Biochemist: The target is a peptidase A2 domain-containing protein from a Candidatus Woesearchaeota archaeon, possibly just one domain of it.

Target sequence: MDLDYSKKEPIVFPYKHQDIYVKGKLEKVLRPMALVGVKKQNFKMNALIDTGSDRTISFLNPFGYQFGVGDTIEGEPDELRGLTGTEKAFPTHMDIWIGEHRLNVPIFWVTRPFKINEDYEMILGRKIIFDNFDVLFRQKEKKVYFYKI

The starting design is a 74-residue minibinder: MTEEEKETLENHRKYFRDMKKEYLKFKKENGGVTDEEKLEWIEEVLSALLVFMRSGFPAESAKMALDVIKEILK

The two are predicted to dock like this:
């Protein structure tokens, strides 16, 4: 495989604005995000790219339910420990698309409901994804580049 | 309509049917629903509707969500 990135055609995503409140004032920050096909290539979800997360994460309610995940989960959810506490989630696998490239990735479906004011619908984790893409964060350009390995 | 489109639409129907059942169960178990609780239920319905409309069934999804919202507002 050619590792010279100057000769590869990357999949490129602009950073996206996220609203935060600093001292009660609304402030927009730019974060590296991807627009990822989920279950179907043409159903796009906004995903935060998180090198600190091992697994990809999304919301069972309503995304997982739309995708029929409720038919495949059983028993009690797993507990995920994070900096702010624990989440409950069901592990499955799901097809995603980054550009034209289909990957079947392990994914946690958290049980707390998605709220429309969330800035992202999904977190892209390392498993499978970073085995298949070198990811270049170009902060000055406000763009992230995915190079298929 | 493809089989996959039929499956997706049925998942949307099941979602709103189950949401209505859960609301009615909540209402019964708590002896009613406060205005703040009603707004929270409506927010959850609308968040799901906005997601579901992206799958190509906006009129059908809106009808289903409206049915649940009407129950909440009774």
């Amino acid at each position: 495989m050619d590792l010279d990135y100057s000769k590869k055609e990357p999949i490129v995503f602009p950073y996206k604005h996220q609203d935060i409140y600093v001292k009660g004032k609304l402030e927009k920050v730019l974060r590296p995000m991807a627009l990822v096909g989920v279950k179907k290539q043409n159903f796009k979800m906004n995903a935060l790219i998180d090198t600190g997360s091992d697994r990809t994460i999304s919301f069972l309610n309503p995304f997982g339910y739309q995708f029929g995940v409720g038919d495949t989960i059983e028993g009690e959810p797993d507990e995920l420990r994070g900096l702010t506490g624990t989440e409950k989630a069901f592990p499955t696998h799901m097809d995603i698309w980054i550009g034209e490239h289909r990957l079947n990735v392990p994914i946690f479906w958290v049980t707390r409901p998605f709220k429309i004011n969330e800035d992202y619908e999904m977190i892209l984790g390392r498993k499978i994804i970073f085995d298949n893409f070198d990811v270049l964060f170009r902060q000055k350009e406000k763009k992230v580049y995915f190079y298929k390995i | 309509m493809t089989e996959e489109e039929k499956e997706t639409l049925e998942n949307h129907r099941k979602y709103f049917r189950d949401m209505k059942k859960e609301y009615l169960k909540f209402k019964k178990e708590n002896g009613g629903v406060t205005d703040e609780e009603k707004l929270e239920w409506i927010e959850e319905v609308l968040s799901a509707l906005l997601v579901f409309m992206r799958s190509g069934f906006p009129a059908e999804s809106a009808k289903m969500a409206l049915d649940v919202i009407k129950e909440i507002l009774k």

Where does it sit?

Structural biologist: Its first two helices lie against the target's helical stretch from Pro62 to Phe67, a strand bearing Phe43 and Lys44, and loops including Pro113 to Ile116 and Glu121. All structures and changes in binding here are computed predictions, unconfirmed by measurement. Each round is compared with the best design so far, the reference.

Biochemist: How should R54Y, in helix 2, be ranked against the reference?

Structural biologist: Far below it in predicted binding. The binder's Arg54 rests against the target's Phe43, hydrogen-bonds to the Lys44 backbone and forms a salt bridge with Glu121. With tyrosine, no reliable binding mode emerges. A rigid, neutral ring probably cannot replace a flexible chain ending in a positive charge.

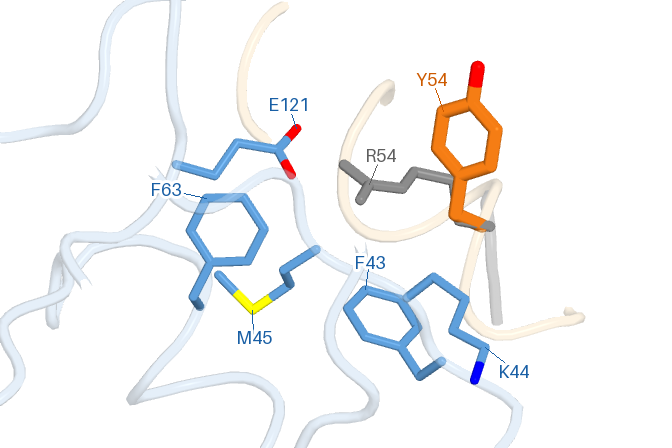
R54Y laid onto the earlier design's pose near the target's Phe43, Lys44 and Glu121, with the old side chain gray, the new one orange and target residues blue. Here and below, any dashes link polar atoms that lie close in one sampled model; a bond that most other predictions lack is treated as absent in the text.

Biochemist: Is Y15F, in helix 1, predicted to bind more strongly?

Structural biologist: No, more weakly. The binder's Tyr15 hydrogen-bonds to the target's Asn61 and lies against Asn61, Pro62 and Tyr65. Phenylalanine loses the bond and the Pro62 contact, and the binder's His12 stops packing against the target's Gln66. The hydroxyl seems to help seat the ring.

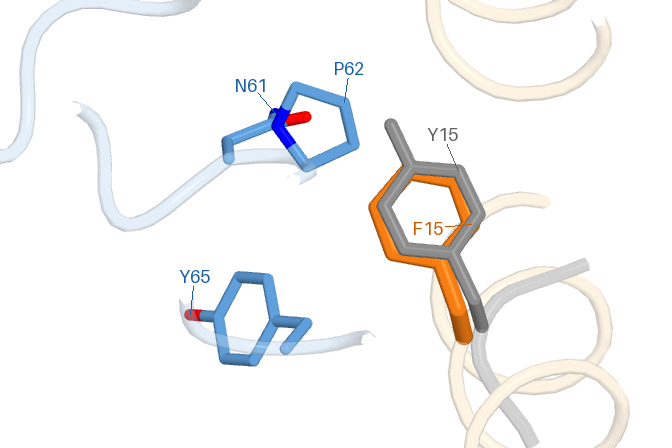
Y15F beside the target's Asn61, Pro62 and Tyr65.

Biochemist: Are T8V and V51I together likely to strengthen binding?

Structural biologist: No, they probably weaken it greatly. In helix 1, the binder's Thr8 only grazes the target's Gln66, whereas valine reaches Phe43, Gln66 and Phe67. In helix 2, isoleucine keeps Val51's target partners, Pro62, Phe63 and Phe114. These contacts don't explain the drop, and neither substitution can be singled out.

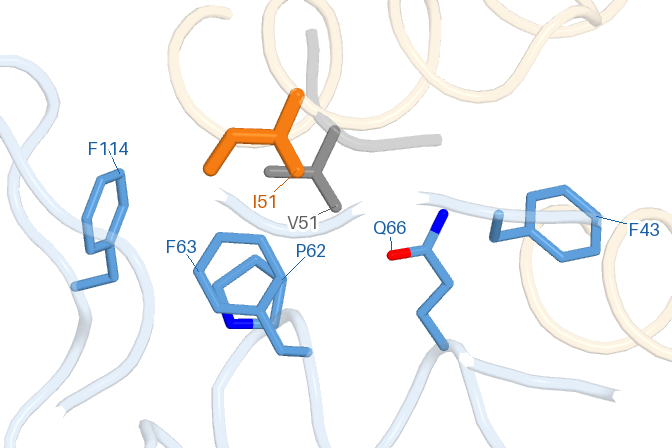
V51I among the target's Pro62, Phe63 and Phe114.

Biochemist: True or false: V51Y makes the design a weaker binder.

Structural biologist: True, it is predicted to be much weaker. The binder's Val51 nestles in the hydrophobic patch formed by the target's Pro62, Phe63 and Phe114, while the tyrosine variant has no dependable placement. I infer that there is too little room for a large ring.

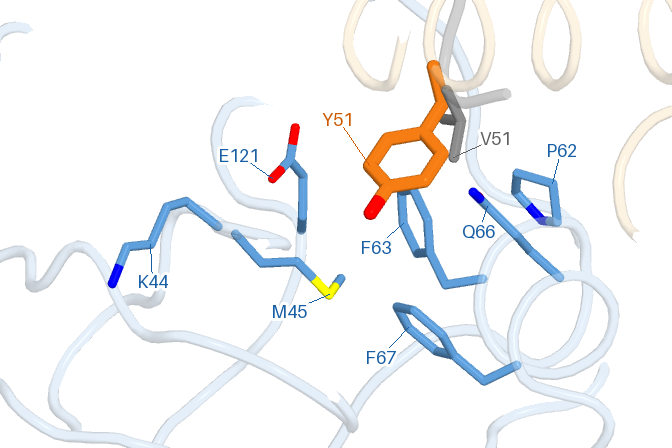
V51Y near the target's Pro62, Phe63 and Phe67.

Biochemist: Where does L50I with V51F rank?

Structural biologist: Far below the reference in modelled binding. The binder's Leu50 normally leans on the target's Ile116, next to Val51 in its patch, but this variant cannot be placed with confidence. Crowding at 51 would fit the tyrosine result, though the altered branching at 50 could also contribute.

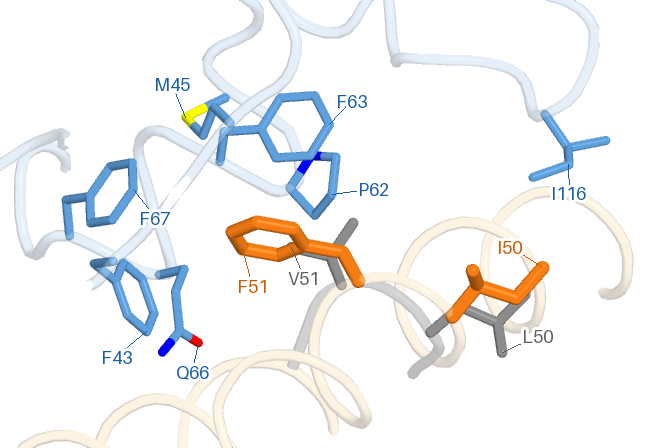
V51F and L50I near the target's Pro62, Phe63 and Ile116.

Biochemist: Is R54M a stronger binder than the reference?

Structural biologist: No, it is computed to be far weaker. Methionine is long and flexible but uncharged, and holds none of arginine's contacts with the target's Phe43, Lys44 and Glu121. Helix 1 gains contacts with the target's Lys39 and Tyr65, but the binder's Tyr15 and Glu44 both lose their hydrogen bonds to the target's Asn61. Length alone appears insufficient.

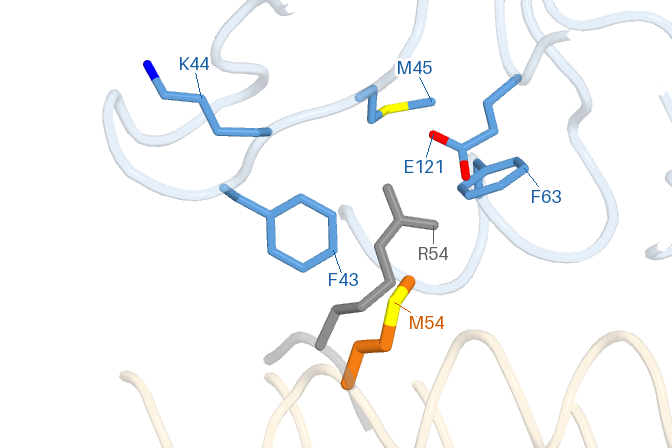
R54M near the target's Phe43, Lys44 and Glu121.

Biochemist: Is H12I, in helix 1, likely to strengthen binding?

Structural biologist: Yes, likely, and it becomes the reference. The binder's His12 touches and hydrogen-bonds to the target's Gln66, which isoleucine merely brushes. The binder's Ser55 also loses its bond to that glutamine, while its Glu4 gains contact with the target's Lys39. The contacts don't readily explain the gain, but histidine's hydrogen bond looks dispensable.

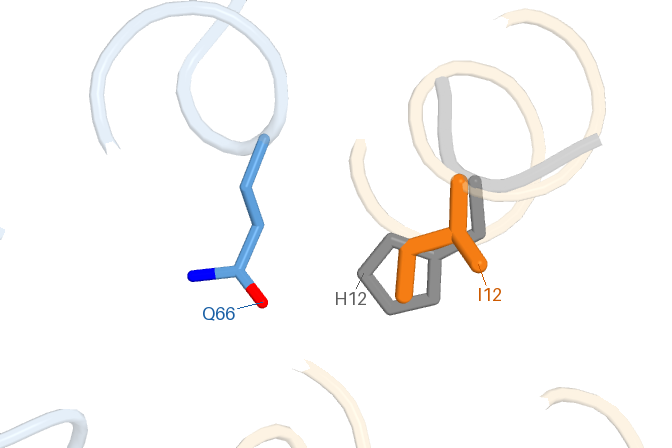
H12I beside the target's Gln66.

Biochemist: True or false: F52N, in helix 2, weakens binding.

Structural biologist: True, and the predicted loss is large. The binder's Phe52 covers the target's Pro62 and Gln66, and with asparagine no trustworthy arrangement is found. A small polar amide probably cannot supply the broad nonpolar face that suits a proline ring.

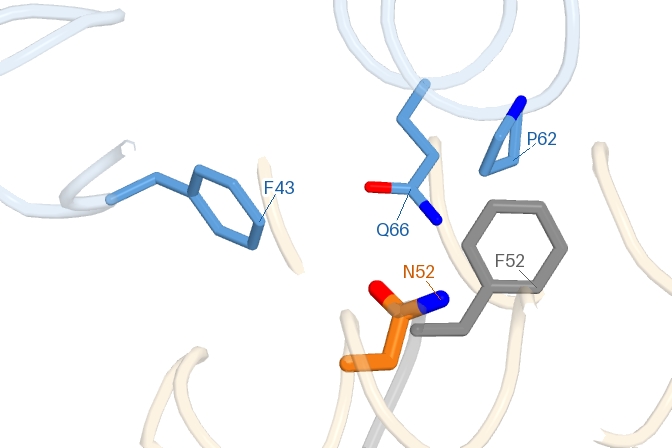
F52N near the target's Phe43, Pro62 and Gln66.

Biochemist: How should M19R with T34S be ranked?

Structural biologist: Above the reference in predicted binding, so both are carried forward. The binder's Met19, in helix 1, has no stable target contact, while arginine just reaches the target's Asn61 and Tyr65. The binder's Asp18 now touches and hydrogen-bonds to that tyrosine. Binder position 34, in a loop, makes no lasting contact as either threonine or serine. The credit cannot be divided between the two.

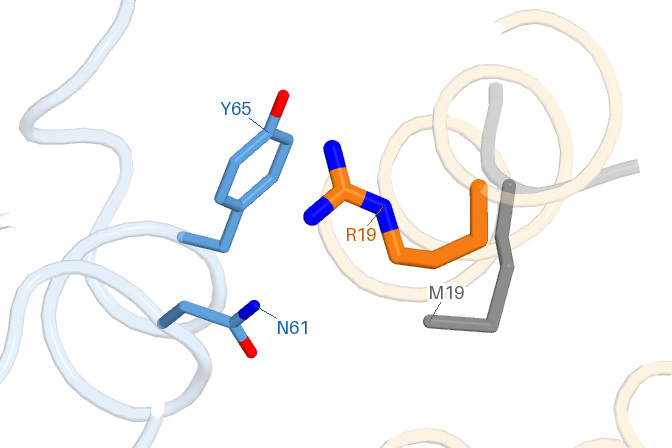
M19R near the target's Asn61 and Tyr65.

Biochemist: Does N11D with A48T give a stronger binder?

Structural biologist: No, it is expected to be weaker. In helix 1, the binder's Asn11 hydrogen-bonds to the target's Gln66 backbone; aspartate instead forms a salt bridge with Lys40. In helix 2, threonine keeps Ala48's contact with the target's Pro62 and adds Gln66, including a backbone hydrogen bond. The binder shifts, bringing its Thr8 and Ile12 against the target's Phe43, while its Tyr15 leaves the target's Asn61 and Pro62 for Gln66. That rearrangement may be the cost, and either substitution could drive it.

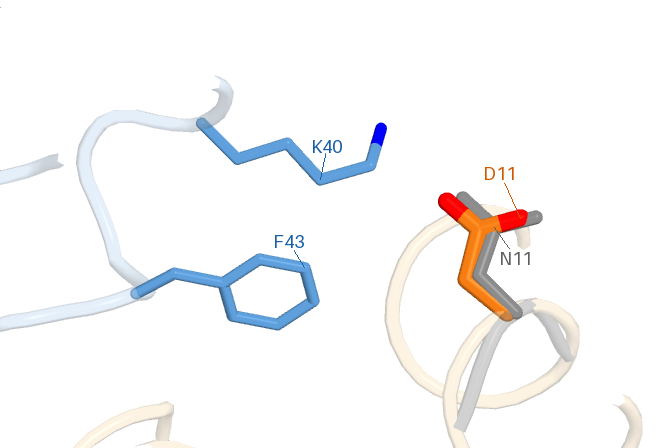
N11D near the target's Lys40 and Phe43, with the old binder laid onto the new pose.

Biochemist: Is R19K likely to strengthen binding?

Structural biologist: No, it is probably neutral, so arginine stays. Lysine keeps the positive charge and a faint contact with the target's Asn61, but no longer reaches Tyr65. The binder's Asp18 also lets go of that tyrosine, suggesting that these peripheral contacts count for little.

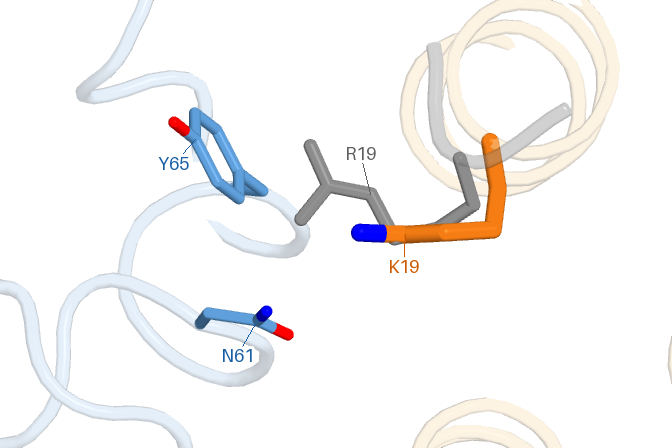
R19K near the target's Asn61 and Tyr65.

Biochemist: True or false: S47T, in helix 2, weakens binding.

Structural biologist: False, it is predicted to bind more strongly and becomes the reference. The binder's Ser47 touches the target's Lys115 and Ile116 and hydrogen-bonds to the Ile116 backbone. Threonine trades those for contact with Phe114, and the binder's Asp18 loses its hold on the target's Tyr65. The added methyl plausibly extends the hydrophobic packing around Phe114.

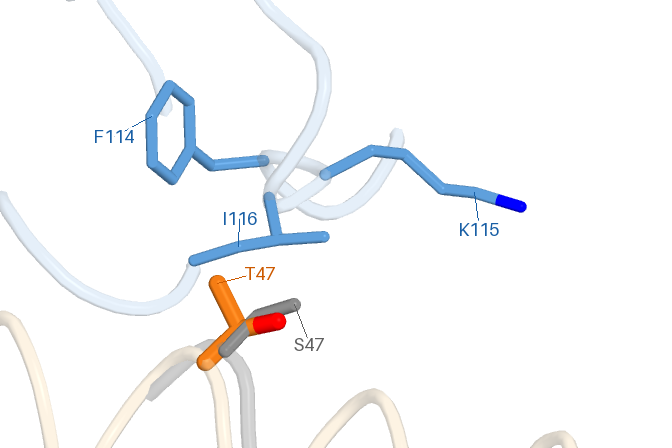
S47T beside the target's Phe114, Lys115 and Ile116.

Biochemist: Where does T47N rank?

Structural biologist: Below the reference in computed binding. Asparagine gives up threonine's packing against the target's Phe114, hydrogen-bonds to the backbones of Phe114 and Ile116, and touches Lys115 and Ile116. The binder's Ser55 bond to the target's Gln66, present again in the reference, disappears. As with serine, polar bonds to this loop seem worth less than nonpolar contact, perhaps because they only replace bonds to water.

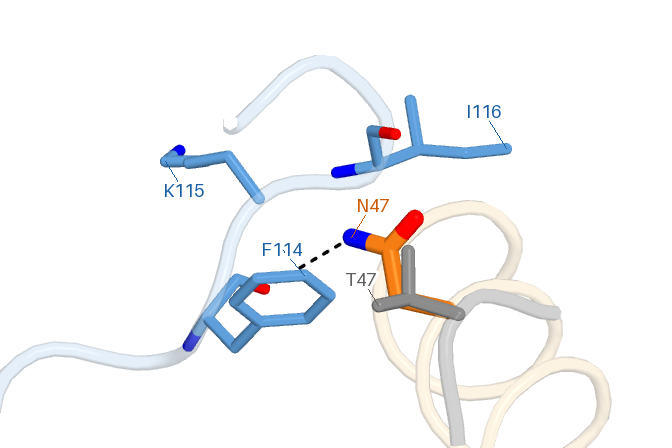
T47N beside the target's Phe114, Lys115 and Ile116.

Biochemist: Is R54L a stronger binder than the reference?

Structural biologist: No, far weaker by prediction. Leucine offers no charge for the target's Glu121 and no side-chain donor for the Lys44 backbone, and it doesn't even retain Phe43. The binder's Val51 also loses the target's Phe114. New contacts from the binder's Lys14 and Asp18 to the target's Tyr65 apparently cannot compensate.

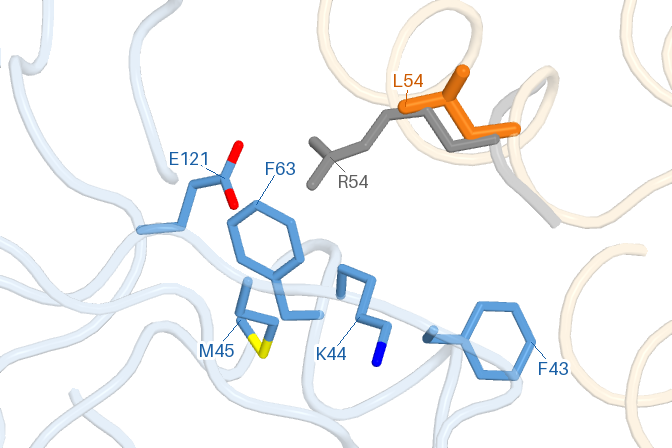
R54L near the target's Phe43, Lys44 and Glu121.

Biochemist: Is F52N likely to strengthen binding in the current reference?

Structural biologist: No, it probably weakens it sharply here too. Asparagine loses phenylalanine's contact with the target's Pro62 and only skims Gln66, and the binder's Ser55 no longer hydrogen-bonds to that glutamine. Similar results in two backgrounds suggest that the ring provides important packing.

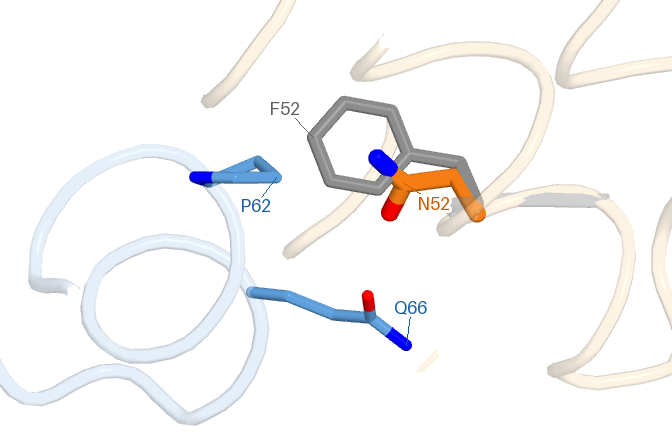
F52N beside the target's Pro62 and Gln66.

Biochemist: True or false: R54K weakens binding.

Structural biologist: True, it is predicted to be weaker, though the drop is smaller than with the uncharged replacements. Lysine preserves all three interactions, with the target's Phe43, Lys44 backbone and Glu121, so the contacts alone don't explain the loss. Arginine's flat guanidinium group, with more hydrogen-bond donors, may serve those partners better.

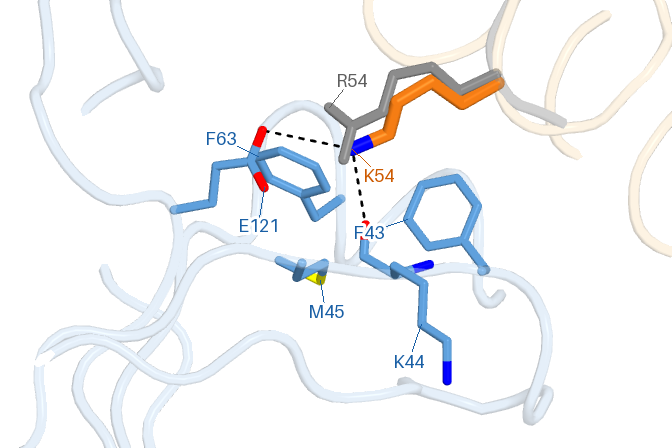
R54K among the target's Phe43, Lys44 and Glu121.

Biochemist: How should N11R be ranked?

Structural biologist: Below the reference in expected binding. Arginine stretches along the target's Gln66, Phe67 and Gly68, but lacks the hydrogen bond that the binder's Asn11 makes to the Gln66 backbone. A short amide in the right place seems more useful here than wider contact.

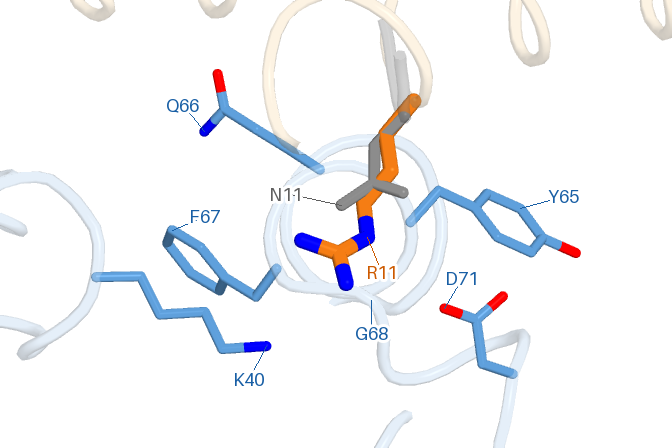
N11R along the target's Gln66, Phe67 and Gly68.

Biochemist: Does N11Y with T47N give a stronger binder?

Structural biologist: No, it is predicted to be far weaker. Tyrosine retains a hydrogen bond to the target's Gln66 backbone but lies against Lys40 and Phe43, while the binder's residue 47 leaves the target's Phe114 for Pro62. The binder shifts: its Phe52 meets the target's Phe43, and its Tyr15 abandons the target's Asn61 and Tyr65 for Gln66. T47N alone is less damaging, so tyrosine probably adds to the loss, at least in this pairing.

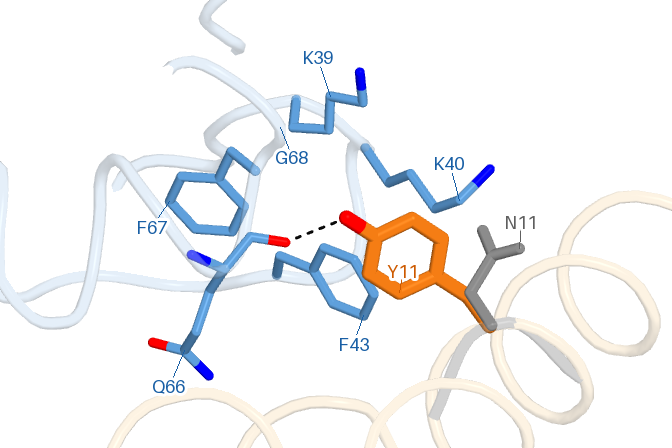
N11Y near the target's Lys40, Phe43 and Gln66, with the old binder laid onto the new pose.

Biochemist: Which design comes out best overall?

Structural biologist: The one carrying H12I, M19R, T34S and S47T. It is predicted to bind far better than the starting design, with a confidently modelled interface.

Its sequence is: MTEEEKETLENIRKYFRDRKKEYLKFKKENGGVSDEEKLEWIEEVLTALLVFMRSGFPAESAKMALDVIKEILK

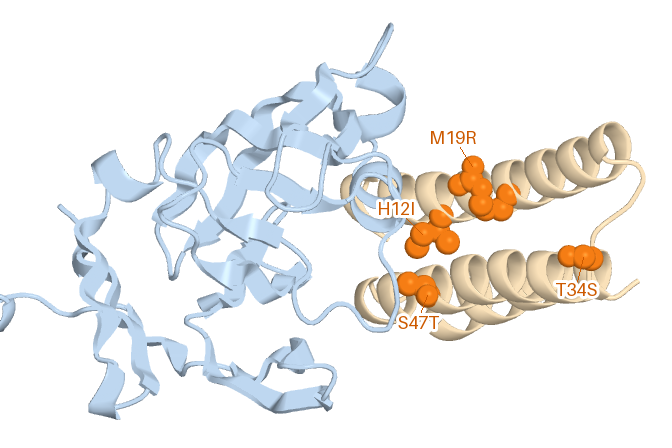
The whole final complex, with the target pale blue, the binder pale orange and side chains that differ from the start as orange spheres.

Biochemist: So what does this target want from a binder?

Structural biologist: The predictions favor a closely fitted nonpolar center on helix 2. That means a compact Val51 against the target's Pro62, Phe63 and Phe114, an aromatic Phe52 over Pro62 and Gln66, and Thr47 against Phe114. The binder's Ala48 and Leu50 complete the patch, though neither is varied alone.

Around it, they favor the binder's Arg54 for the target's Glu121 and Lys44 backbone, its Tyr15 with a hydroxyl for the target's Asn61, and its Asn11 for the target's Gln66 backbone. Isoleucine is preferred to histidine at binder position 12, and arginine and lysine are about equal at 19.

They disfavor uncharged residues at binder position 54, large rings at 51, asparagine at 47 or 52, and combinations that pull the binder's Tyr15 away from the target's Asn61. Extra contacts or hydrogen bonds alone do not ensure stronger predicted binding.